# Reading a nanobody interface on a STAS domain, one substitution at a time

The target is a STAS domain protein from Methanoregulaceae; the chain shown may be one domain of a longer protein. The binder is a nanobody, a single antibody domain that usually contacts its target through three variable loops, CDR1 to CDR3.

Target, STAS domain protein: MELQCENRGEIRVVRVSGRIDSSNADEFSRDIRRVITGGSRQLLLDFAGVPYINSAGLRAVLVAAKSLKMPGDRCVICGLSPEVKEIFELAGFMNILRTYPSVDDAITHW

Binder, starting nanobody: EVQLVESGGGLVQAGGSLRLSCVASGITVSDAFMAWYRQPPGNERDWVATILGGDIYYADSVKGRFTVSRDNAKNTLYLQMNSLEPEDTATYYCWDMKSSIWGQGTLVTVSS

This is the structural model for those sequences.
Amino acid sequence: MELQCENRGEIRVVRVSGRIDSSNADEFSRDIRRVITGGSRQLLLDFAGVPYINSAGLRAVLVAAKSLKMPGDRCVICGLSPEVKEIFELAGFMNILRTYPSVDDAITHW
Amino acid sequence: EVQLVESGGGLVQAGGSLRLSCVASGITVSDAFMAWYRQPPGNERDWVATILGGDIYYADSVKGRFTVSRDNAKNTLYLQMNSLEPEDTATYYCWDMKSSIWGQGTLVTVSS
Repeated sequence: MELQCENRGEIRVVRVSGRIDSSNADEFSRDIRRVITGGSRQLLLDFAGVPYINSAGLRAVLVAAKSLKMPGDRCVICGLSPEVKEIFELAGFMNILRTYPSVDDAITHW
Repeated sequence: EVQLVESGGGLVQAGGSLRLSCVASGITVSDAFMAWYRQPPGNERDWVATILGGDIYYADSVKGRFTVSRDNAKNTLYLQMNSLEPEDTATYYCWDMKSSIWGQGTLVTVSS
């Protein structure tokens, strides 16, 4: 599992690539925390490269989103495959986190 | 093997209160990613609340009226429902993310 970061204005876009499971969920959480402590308060997580996520991975996503809890902070998800989106729906994430189909859609509606 | 058993449902007058219990085995509730759902008669299952570690998230329709808590010693998740309304009438389910197991549900009926 690998993270690649870029900026779109004030928005930090984090491209996640690879499976997120119990073997790397802690690493994922730590890597996202480093992005946030580096000063990023407008965070877009791009999951287009994520073919699979389990409960440990979902926990890591919520932990990351929670760390952006100040007024004006934002954590948004995009690029969910149909399979991963179904997992997000069952977990109630679609009611907790804002999601968009793509990076461009998310940026347009920021 | 994960097992979830809901209880505490019943008939209650509008404005009343009820506490639901979800007793878990095969998982530790203090570490669990769990949710409460409800299914009104003849309708689809609606999300009510999610608990993850120390964080709890609520559907807008229940915020301020419902509270999720847990008793780690009893390995039990609770849903405290206050200021109940007839629209809260539903079968309530607890759900565990890791196992994808649902409980059997407990029926709550709120009369006017």

Every structure and every binding effect described here was computed, not measured in a laboratory. Residues are numbered sequentially along each chain, so nanobody positions will not match standard antibody numbering schemes.

The site is a largely nonpolar patch on the target. Helical residues Ser55, Leu58, Arg59, Leu62, Val63 and Lys66 form one part of it. Ile87, Glu89, Leu90, Ala91, Phe93, Asn95 and Ile96, also helical, form another, and loop residues Tyr52, Asn54 and Gly92 complete it. Arg59 and Lys66 bring positive charge to an otherwise greasy surface.

The starting nanobody had no reliably modelled placement on the target, so its contacts could not be read. It served as the first reference, and a substitution was carried forward only when it displaced the reference.

## Round 1: D55E, Y57F, M97L

This round changed two CDR2 residues, Asp55 to Glu and Tyr57 to Phe, and one CDR3 residue, Met97 to Leu. Predicted binding was essentially unchanged, and the reference stayed as it was. All three swaps were conservative: Glu keeps the negative charge of Asp, Phe keeps the aromatic ring of Tyr, and Leu stays nonpolar like Met. That similarity may be why little moved, but neither version had a dependable pose to check.

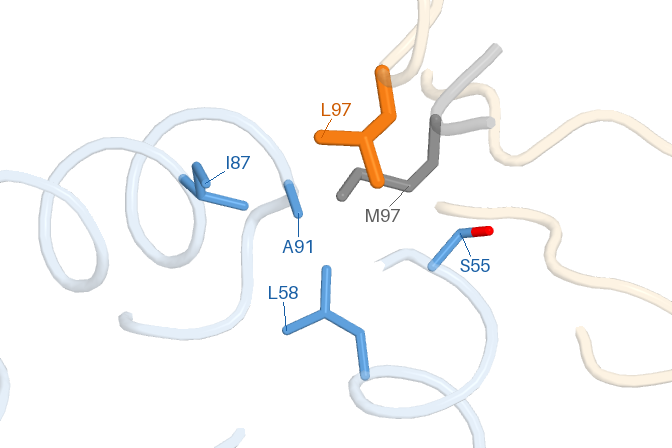
Close-up of M97L, with the old side chain in gray, the new one in orange and target residues Ser55, Leu58, Ile87 and Ala91 in blue. In every panel, a dashed line is a polar contact in that particular model; only those that persist from model to model count as bonds in the text.

## Round 2: K98L

Here a single CDR3 residue, Lys98, became Leu, trading a long charged side chain for a nonpolar one. The variant underperformed the reference in silico, so Lys98 was kept. Because this was the only change, the predicted loss belongs to it. A polar side chain may simply suit this position better than a greasy one, but with no trustworthy pose on either side, the contacts could not say why.

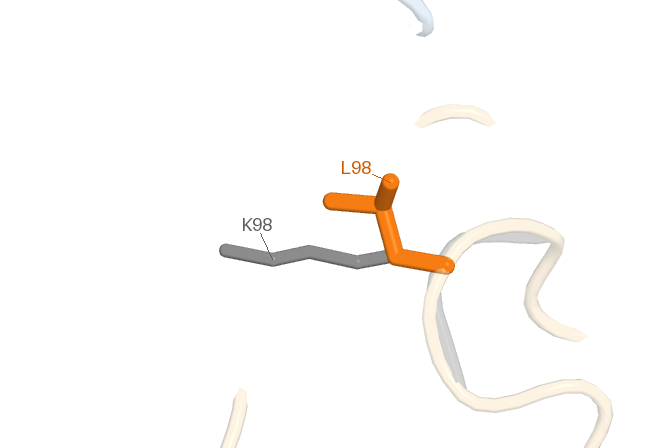
Close-up of K98L, with the old binder laid onto the new pose and no target residue near enough to be drawn.

## Round 3: T50I, D55R, Y57K

Three CDR2 residues changed together: Thr50 to Ile, Asp55 to Arg and Tyr57 to Lys. Predicted affinity was lower than the reference's, and none of the three was kept. Two of the new side chains are positively charged, which could be unwelcome on a surface that already carries Arg59 and Lys66. This remains a guess, since the interface was still not resolved and the three effects could not be separated.

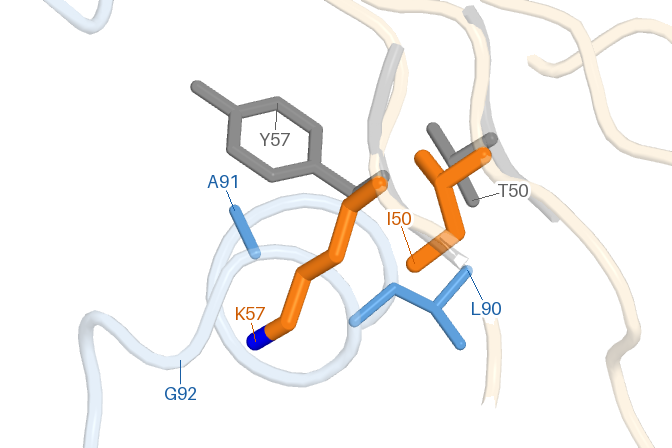
Close-up of Y57K and T50I, with the old binder laid onto the new pose near target residues Leu90, Ala91 and Gly92.

## Round 4: D55L

Position 55 was now changed alone, from Asp to Leu. Predicted binding improved, and D55L became part of the reference. The model also settled on a believable placement, in which the binder's Leu55 sat against the target's Leu62. The likely reason is that a nonpolar side chain suits a leucine on the target better than a charged carboxylate does.

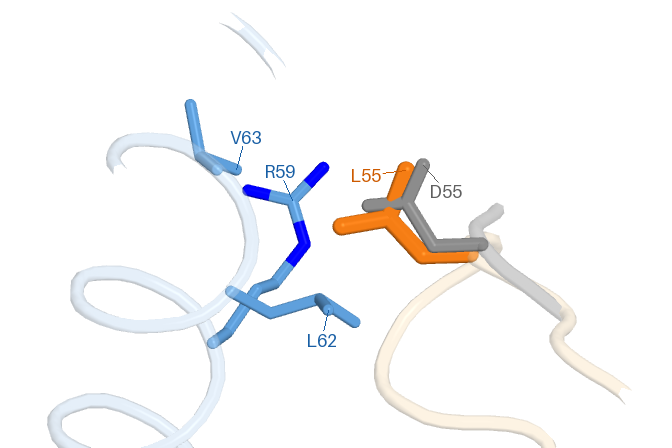
Close-up of D55L, with the old binder laid onto the new pose near target residues Arg59, Leu62 and Val63.

## Round 5: F33K, I56L, Y57R

Phe33 in CDR1 became Lys, while Ile56 and Tyr57 in CDR2 became Leu and Arg. In silico, the variant fell far below the reference, which was retained. In the reference, Phe33 had rested on the target's Ser55, Leu58 and Ala91. Tyr57 had covered Leu62, Phe93 and Ile96, and its side chain had hydrogen-bonded to the backbone of Ala91. Ile56 had made no lasting contact. The variant had no reliable pose. Placing charged side chains where aromatic ones had covered nonpolar residues probably hurt, though the round cannot divide the blame.

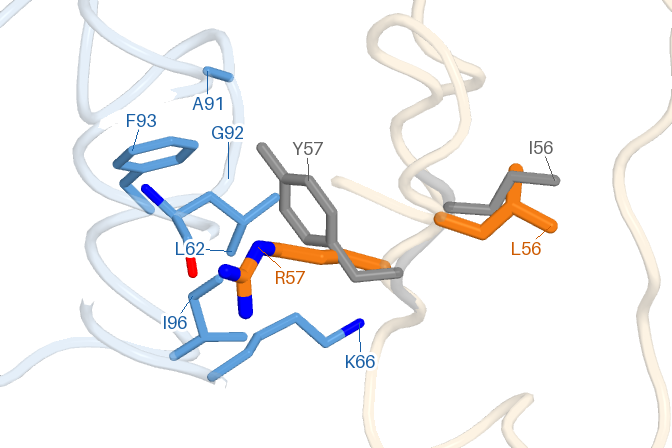
Close-up of Y57R and I56L, with the variant laid onto the earlier pose near target residues Leu62, Lys66, Ala91, Gly92, Phe93 and Ile96.

## Round 6: L52F

One CDR2 residue, Leu52, was enlarged to Phe. Predicted affinity dropped, and the reference kept its Leu. That Leu had nestled among the target's Ser55, Leu58, Arg59 and Phe93. Phe is nonpolar too, so loss of greasy character is not the explanation; its bulk may have been too much for the space. The variant's own placement was too uncertain to confirm this.

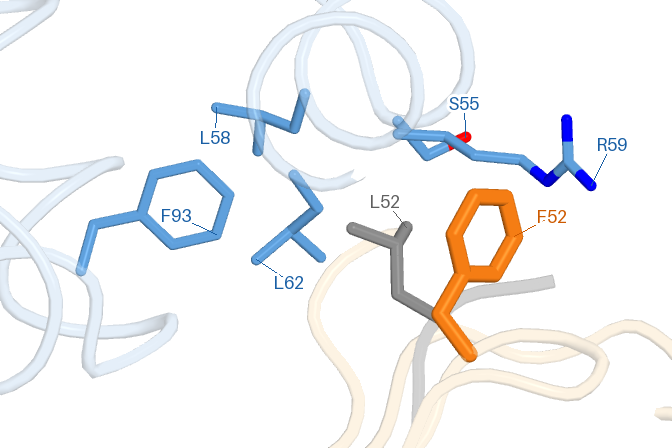
Close-up of L52F near target residues Ser55, Leu58, Arg59, Leu62 and Phe93.

## Round 7: L52N, I56Y, Y57T

This CDR2 triple turned Leu52 into Asn, Ile56 into Tyr and Tyr57 into Thr. It was predicted to bind less well than the reference and was set aside. Two residues with broad nonpolar contacts, Leu52 and Tyr57, had been replaced by smaller, more polar ones, which plausibly weakened the cover over Leu58, Leu62, Phe93 and Ile96. The model offered no dependable pose for the variant, and the part played by I56Y is unknown.

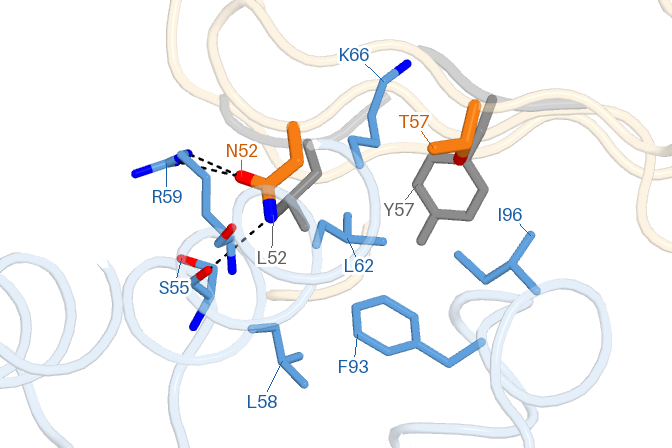
Close-up of L52N and Y57T near target residues Ser55, Leu58, Arg59, Leu62, Lys66, Phe93 and Ile96.

## Round 8: L52A, I56S, Y57I

The same three positions changed again, this time to Ala, Ser and Ile. The variant outperformed the reference in silico, and all three substitutions were carried forward. Ala52 kept only faint contact with Arg59 and Leu62, much less than Leu52 had made. Ser56 gained a hydrogen bond from its backbone to Lys66. Ile57 still covered Leu62, Phe93 and Ile96, although the hydrogen bond from Tyr57 to Ala91 was gone. Elsewhere, the binder's Phe33 reached Phe93 and its Leu55 reached Val63. Perhaps the smaller Ala52 let neighboring residues settle closer, but the gain belongs to the set.

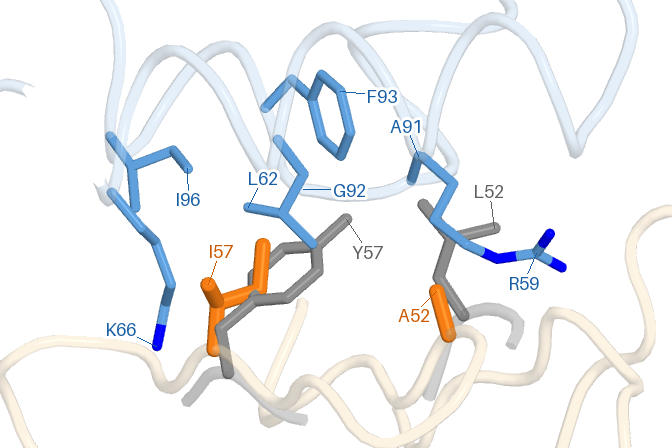
Close-up of Y57I and L52A near target residues Arg59, Leu62, Lys66, Ala91, Gly92, Phe93 and Ile96.

## Round 9: D31G, G53L, S56R

Asp31 in CDR1 became Gly; in CDR2, Gly53 became Leu and Ser56 became Arg. Predicted binding was sharply reduced, and the reference was unchanged. Asp31 and Gly53 had only grazed Arg59, whereas the backbone of Ser56 had been hydrogen-bonded to Lys66. An Arg at position 56 would bring positive charge toward that lysine, a plausible source of repulsion. With no trustworthy pose for the variant, the three changes could not be told apart.

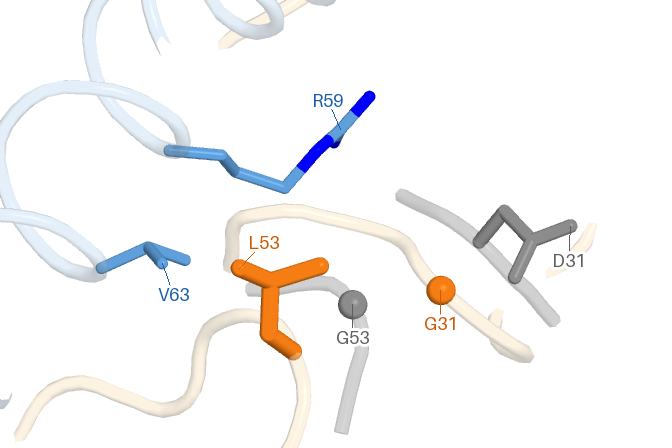
Close-up of G53L and D31G near target residues Arg59 and Val63.

## Round 10: F33V, K98E

Phe33 in CDR1 shrank to Val, and Lys98 in CDR3 became Glu. The pair gave higher predicted affinity and joined the reference. Val33 touched only Ser55, giving up the contacts Phe33 had made with Leu58, Ala91 and Phe93. Glu98, by contrast, found a role that Lys98 had lacked: its side chain hydrogen-bonded to both the backbone and the side chain of Ser55. Thr50 and Trp95 also came to rest on Ala91, and Ala52 on Arg59. The new polar pairing with Ser55 probably helped, but the two substitutions were never tested apart.

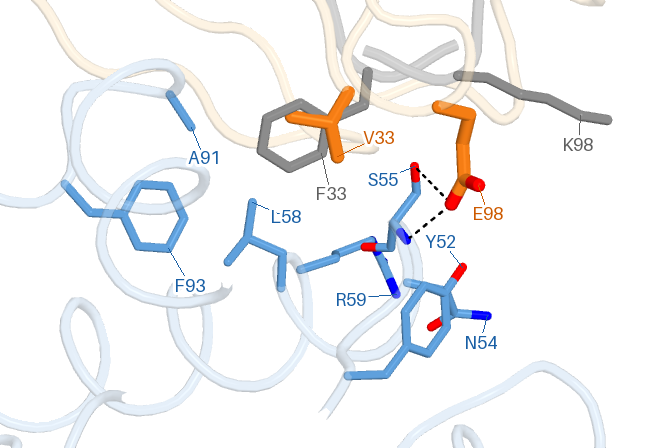
Close-up of F33V and K98E near target residues Tyr52, Asn54, Ser55, Leu58, Arg59, Ala91 and Phe93.

## Round 11: W95R

Trp95 in CDR3 was replaced by Arg, with nothing else altered. The variant ranked below the reference in predicted binding, so Trp95 stayed. Trp95 had lain against Leu90 and Ala91; Arg95 merely brushed Leu90. Its neighbor Met97 shifted onto Leu90 and Ala91, leaving Asn54, Ser55 and Ile87. A charged side chain is likely a poor substitute for a large aromatic one against these nonpolar residues.

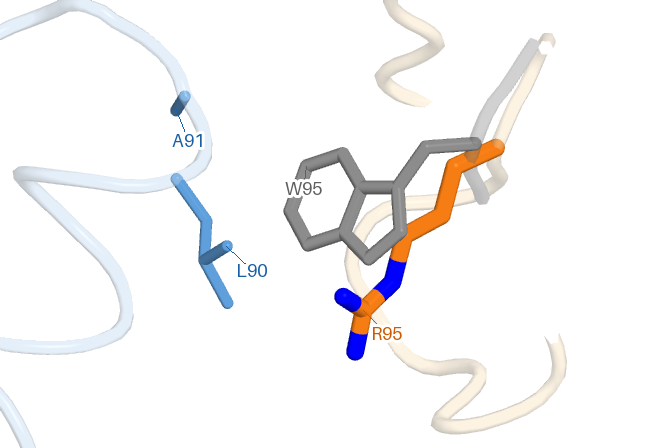
Close-up of W95R near target residues Leu90 and Ala91.

## Round 12: G54D, M97A, S100T

Gly54 in CDR2 became Asp, while Met97 and Ser100 in CDR3 became Ala and Thr. Predicted binding was improved, and the trio entered the reference. The contacts do not readily account for this. Met97 had rested on Asn54, Ser55, Leu58 and Ile87, while Ala97 only skimmed Leu58 and Ile87. Thr100 added a light touch on Ile87, Asp54 made no steady contact, and Glu98 lost some of its packing against Ser55. No single substitution can be credited.

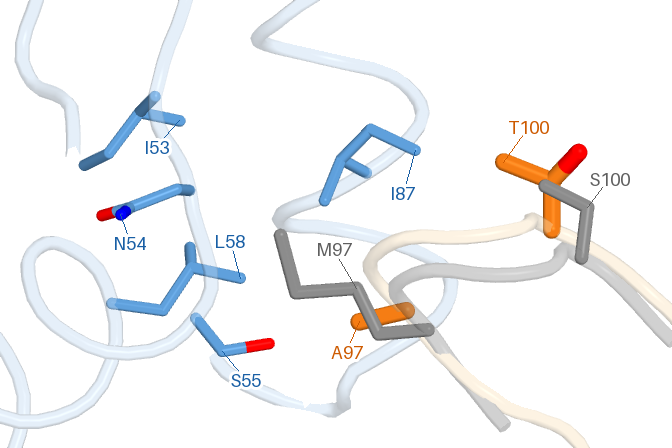
Close-up of M97A and S100T near target residues Ile53, Asn54, Ser55, Leu58 and Ile87.

## Round 13: A32H, T50L, I57V

Ala32 in CDR1 became His, and in CDR2 Thr50 became Leu and Ile57 became Val. Predicted affinity was far lower, and the reference held. His32 touched Ser55 as lightly as Ala32 had. Leu50 packed against Leu62, Ala91 and Phe93, but its nonpolar side chain could not replace the hydrogen bond from Thr50 to the backbone of Ala91, which may have been costly. Val57 kept Ile96 but lost Leu62, and the bond from Ser56 to Lys66 disappeared. New hydrogen bonds from the Val33 backbone to Ser55 and from the Trp47 side chain to the Ala91 backbone did not offset this in the prediction.

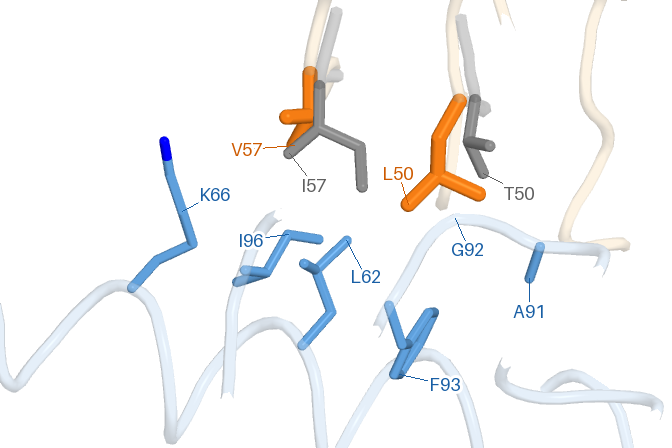
Close-up of I57V and T50L near target residues Leu62, Lys66, Ala91, Gly92, Phe93 and Ile96.

## Round 14: I57V

One member of the previous set was now tried by itself. I57V alone reduced predicted binding, and Ile57 was retained. Val is just one carbon smaller than Ile, yet it touched only Ile96, where Ile57 had also covered Leu62. Thr50 stopped packing on Ala91, and Glu98 lost its hydrogen bond to the backbone of Ser55. The missing bulk probably explains at least the lost contact with Leu62.

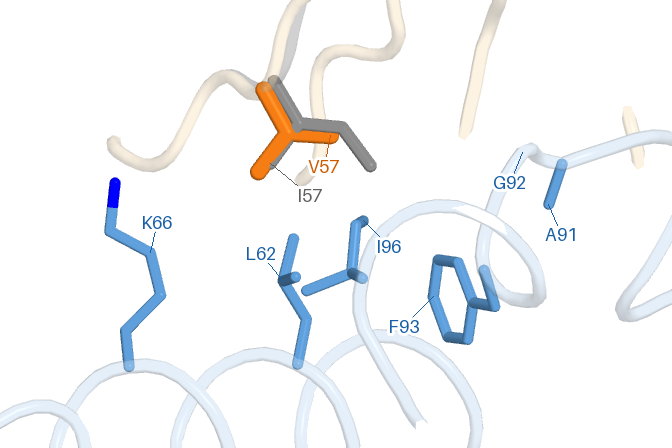
Close-up of I57V near target residues Leu62, Lys66, Ala91, Gly92, Phe93 and Ile96.

## Round 15: T50P, L55S

Two CDR2 residues changed: Thr50 to Pro and Leu55 to Ser. The variant did much worse than the reference in silico and was dropped. Thr50 had both hydrogen-bonded to and packed on Ala91, while Leu55 had covered Leu62, Val63 and the chain of Lys66. Pro has no side-chain group for such a bond, and Ser offers little nonpolar surface, so both changes may have cost something. No reliable pose emerged to weigh one against the other.

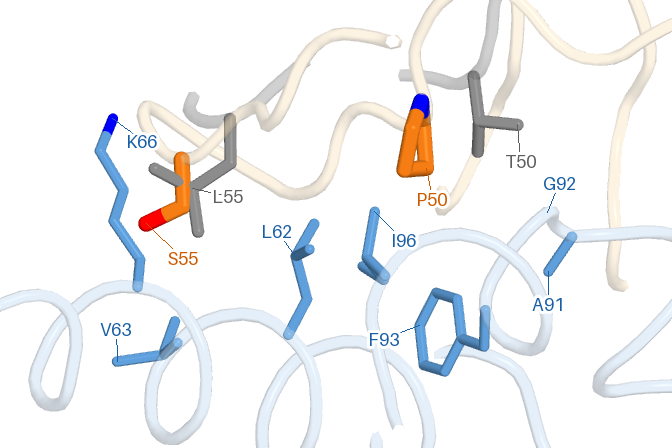
Close-up of L55S and T50P near target residues Leu62, Val63, Lys66, Ala91, Gly92, Phe93 and Ile96.

## Round 16: V33Y, T50I, W95F

Val33 became Tyr, Thr50 became Ile and Trp95 became Phe, altering all three CDRs. Predicted binding fell steeply, and the reference was kept. Tyr33 actually gained contacts, reaching Ala91 and Phe93 and hydrogen-bonding to the backbones of Ser55 and Ala91. Glu98 also picked up Tyr52 and Asn54. Against that, Ile50 shifted to Gly92 and lost the hydrogen bond of Thr50, and Phe95 kept Leu90 but not Ala91. Tyr37, Trp47 and Ser56 lost contacts with Leu90, Gly92 and Lys66 respectively. The larger Tyr33 may have displaced its neighbors, though the round cannot isolate that effect.

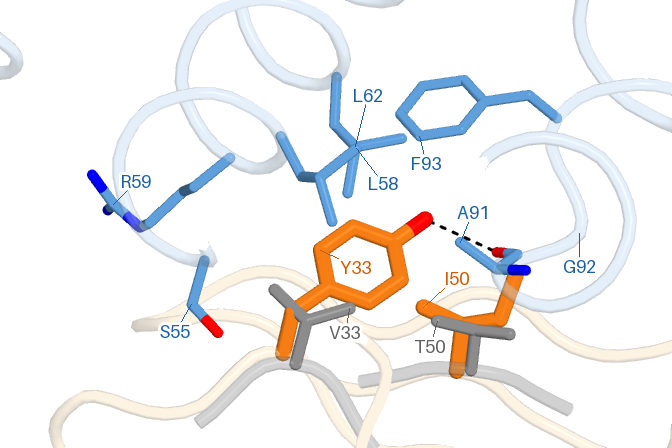
Close-up of V33Y and T50I near target residues Ser55, Leu58, Arg59, Leu62, Ala91, Gly92 and Phe93.

## The final design

The best design overall was the reference established in round 12. It carries F33V, L52A, G54D, D55L, I56S, Y57I, M97A, K98E and S100T, and its predicted binding is far better than the starting nanobody's. Its modelled interface is also confidently placed.

Final nanobody: EVQLVESGGGLVQAGGSLRLSCVASGITVSDAVMAWYRQPPGNERDWVATIAGDLSIYADSVKGRFTVSRDNAKNTLYLQMNSLEPEDTATYYCWDAESTIWGQGTLVTVSS

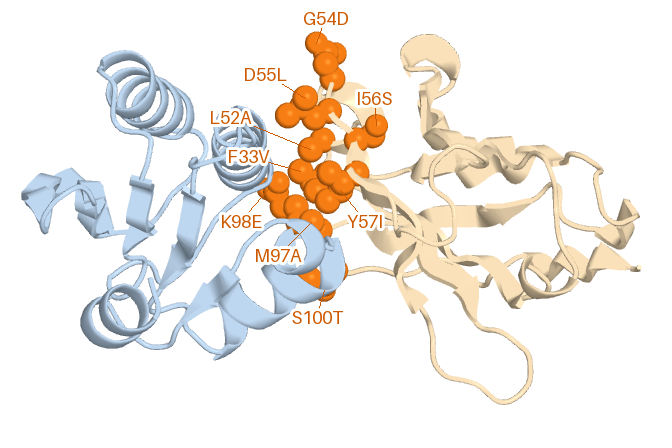
The whole final complex, with the target in pale blue, the binder in pale orange and the side chains that differ from the start shown as orange spheres.

## What this target wants from a binder

The predictions favor a nonpolar CDR2 surface over Leu62 and its neighbors. Position 55 wants a greasy side chain: Leu beat Asp on its own, and Arg and Ser appeared only in losing sets. Position 57 favors Ile, and even the small step to Val lowered predicted binding. Position 52 appears to want something small and nonpolar; Phe did worse than Leu when tested alone, while Ala arrived within a successful set.

Polar contacts matter at the edges of that surface. Thr50 can both pack on Ala91 and hydrogen-bond to its backbone, and every set replacing it did worse, though never in isolation. Ser56 contributes through its backbone, and Arg there coincided with a large predicted loss. In CDR3, Glu98 pairs with Ser55, whereas Leu at that position did worse than the original Lys.

Trp95 should stay aromatic and large: Arg was worse alone, and Phe fared badly in company. Val33 belongs to the best design, while Lys and Tyr at that position appeared only in sets with large predicted losses. The framework residues Tyr37, Trp47 and Trp102 also support the interface around Leu90, Gly92 and Asn95, but they were never varied.

What to avoid, then, is positive charge in the CDR2 surface, added bulk at position 52, and the loss of nonpolar cover over Leu62 or Leu90. The benefits of Asp54, Ala97 and Thr100 remain unassigned, because those substitutions came together and their contacts explain little.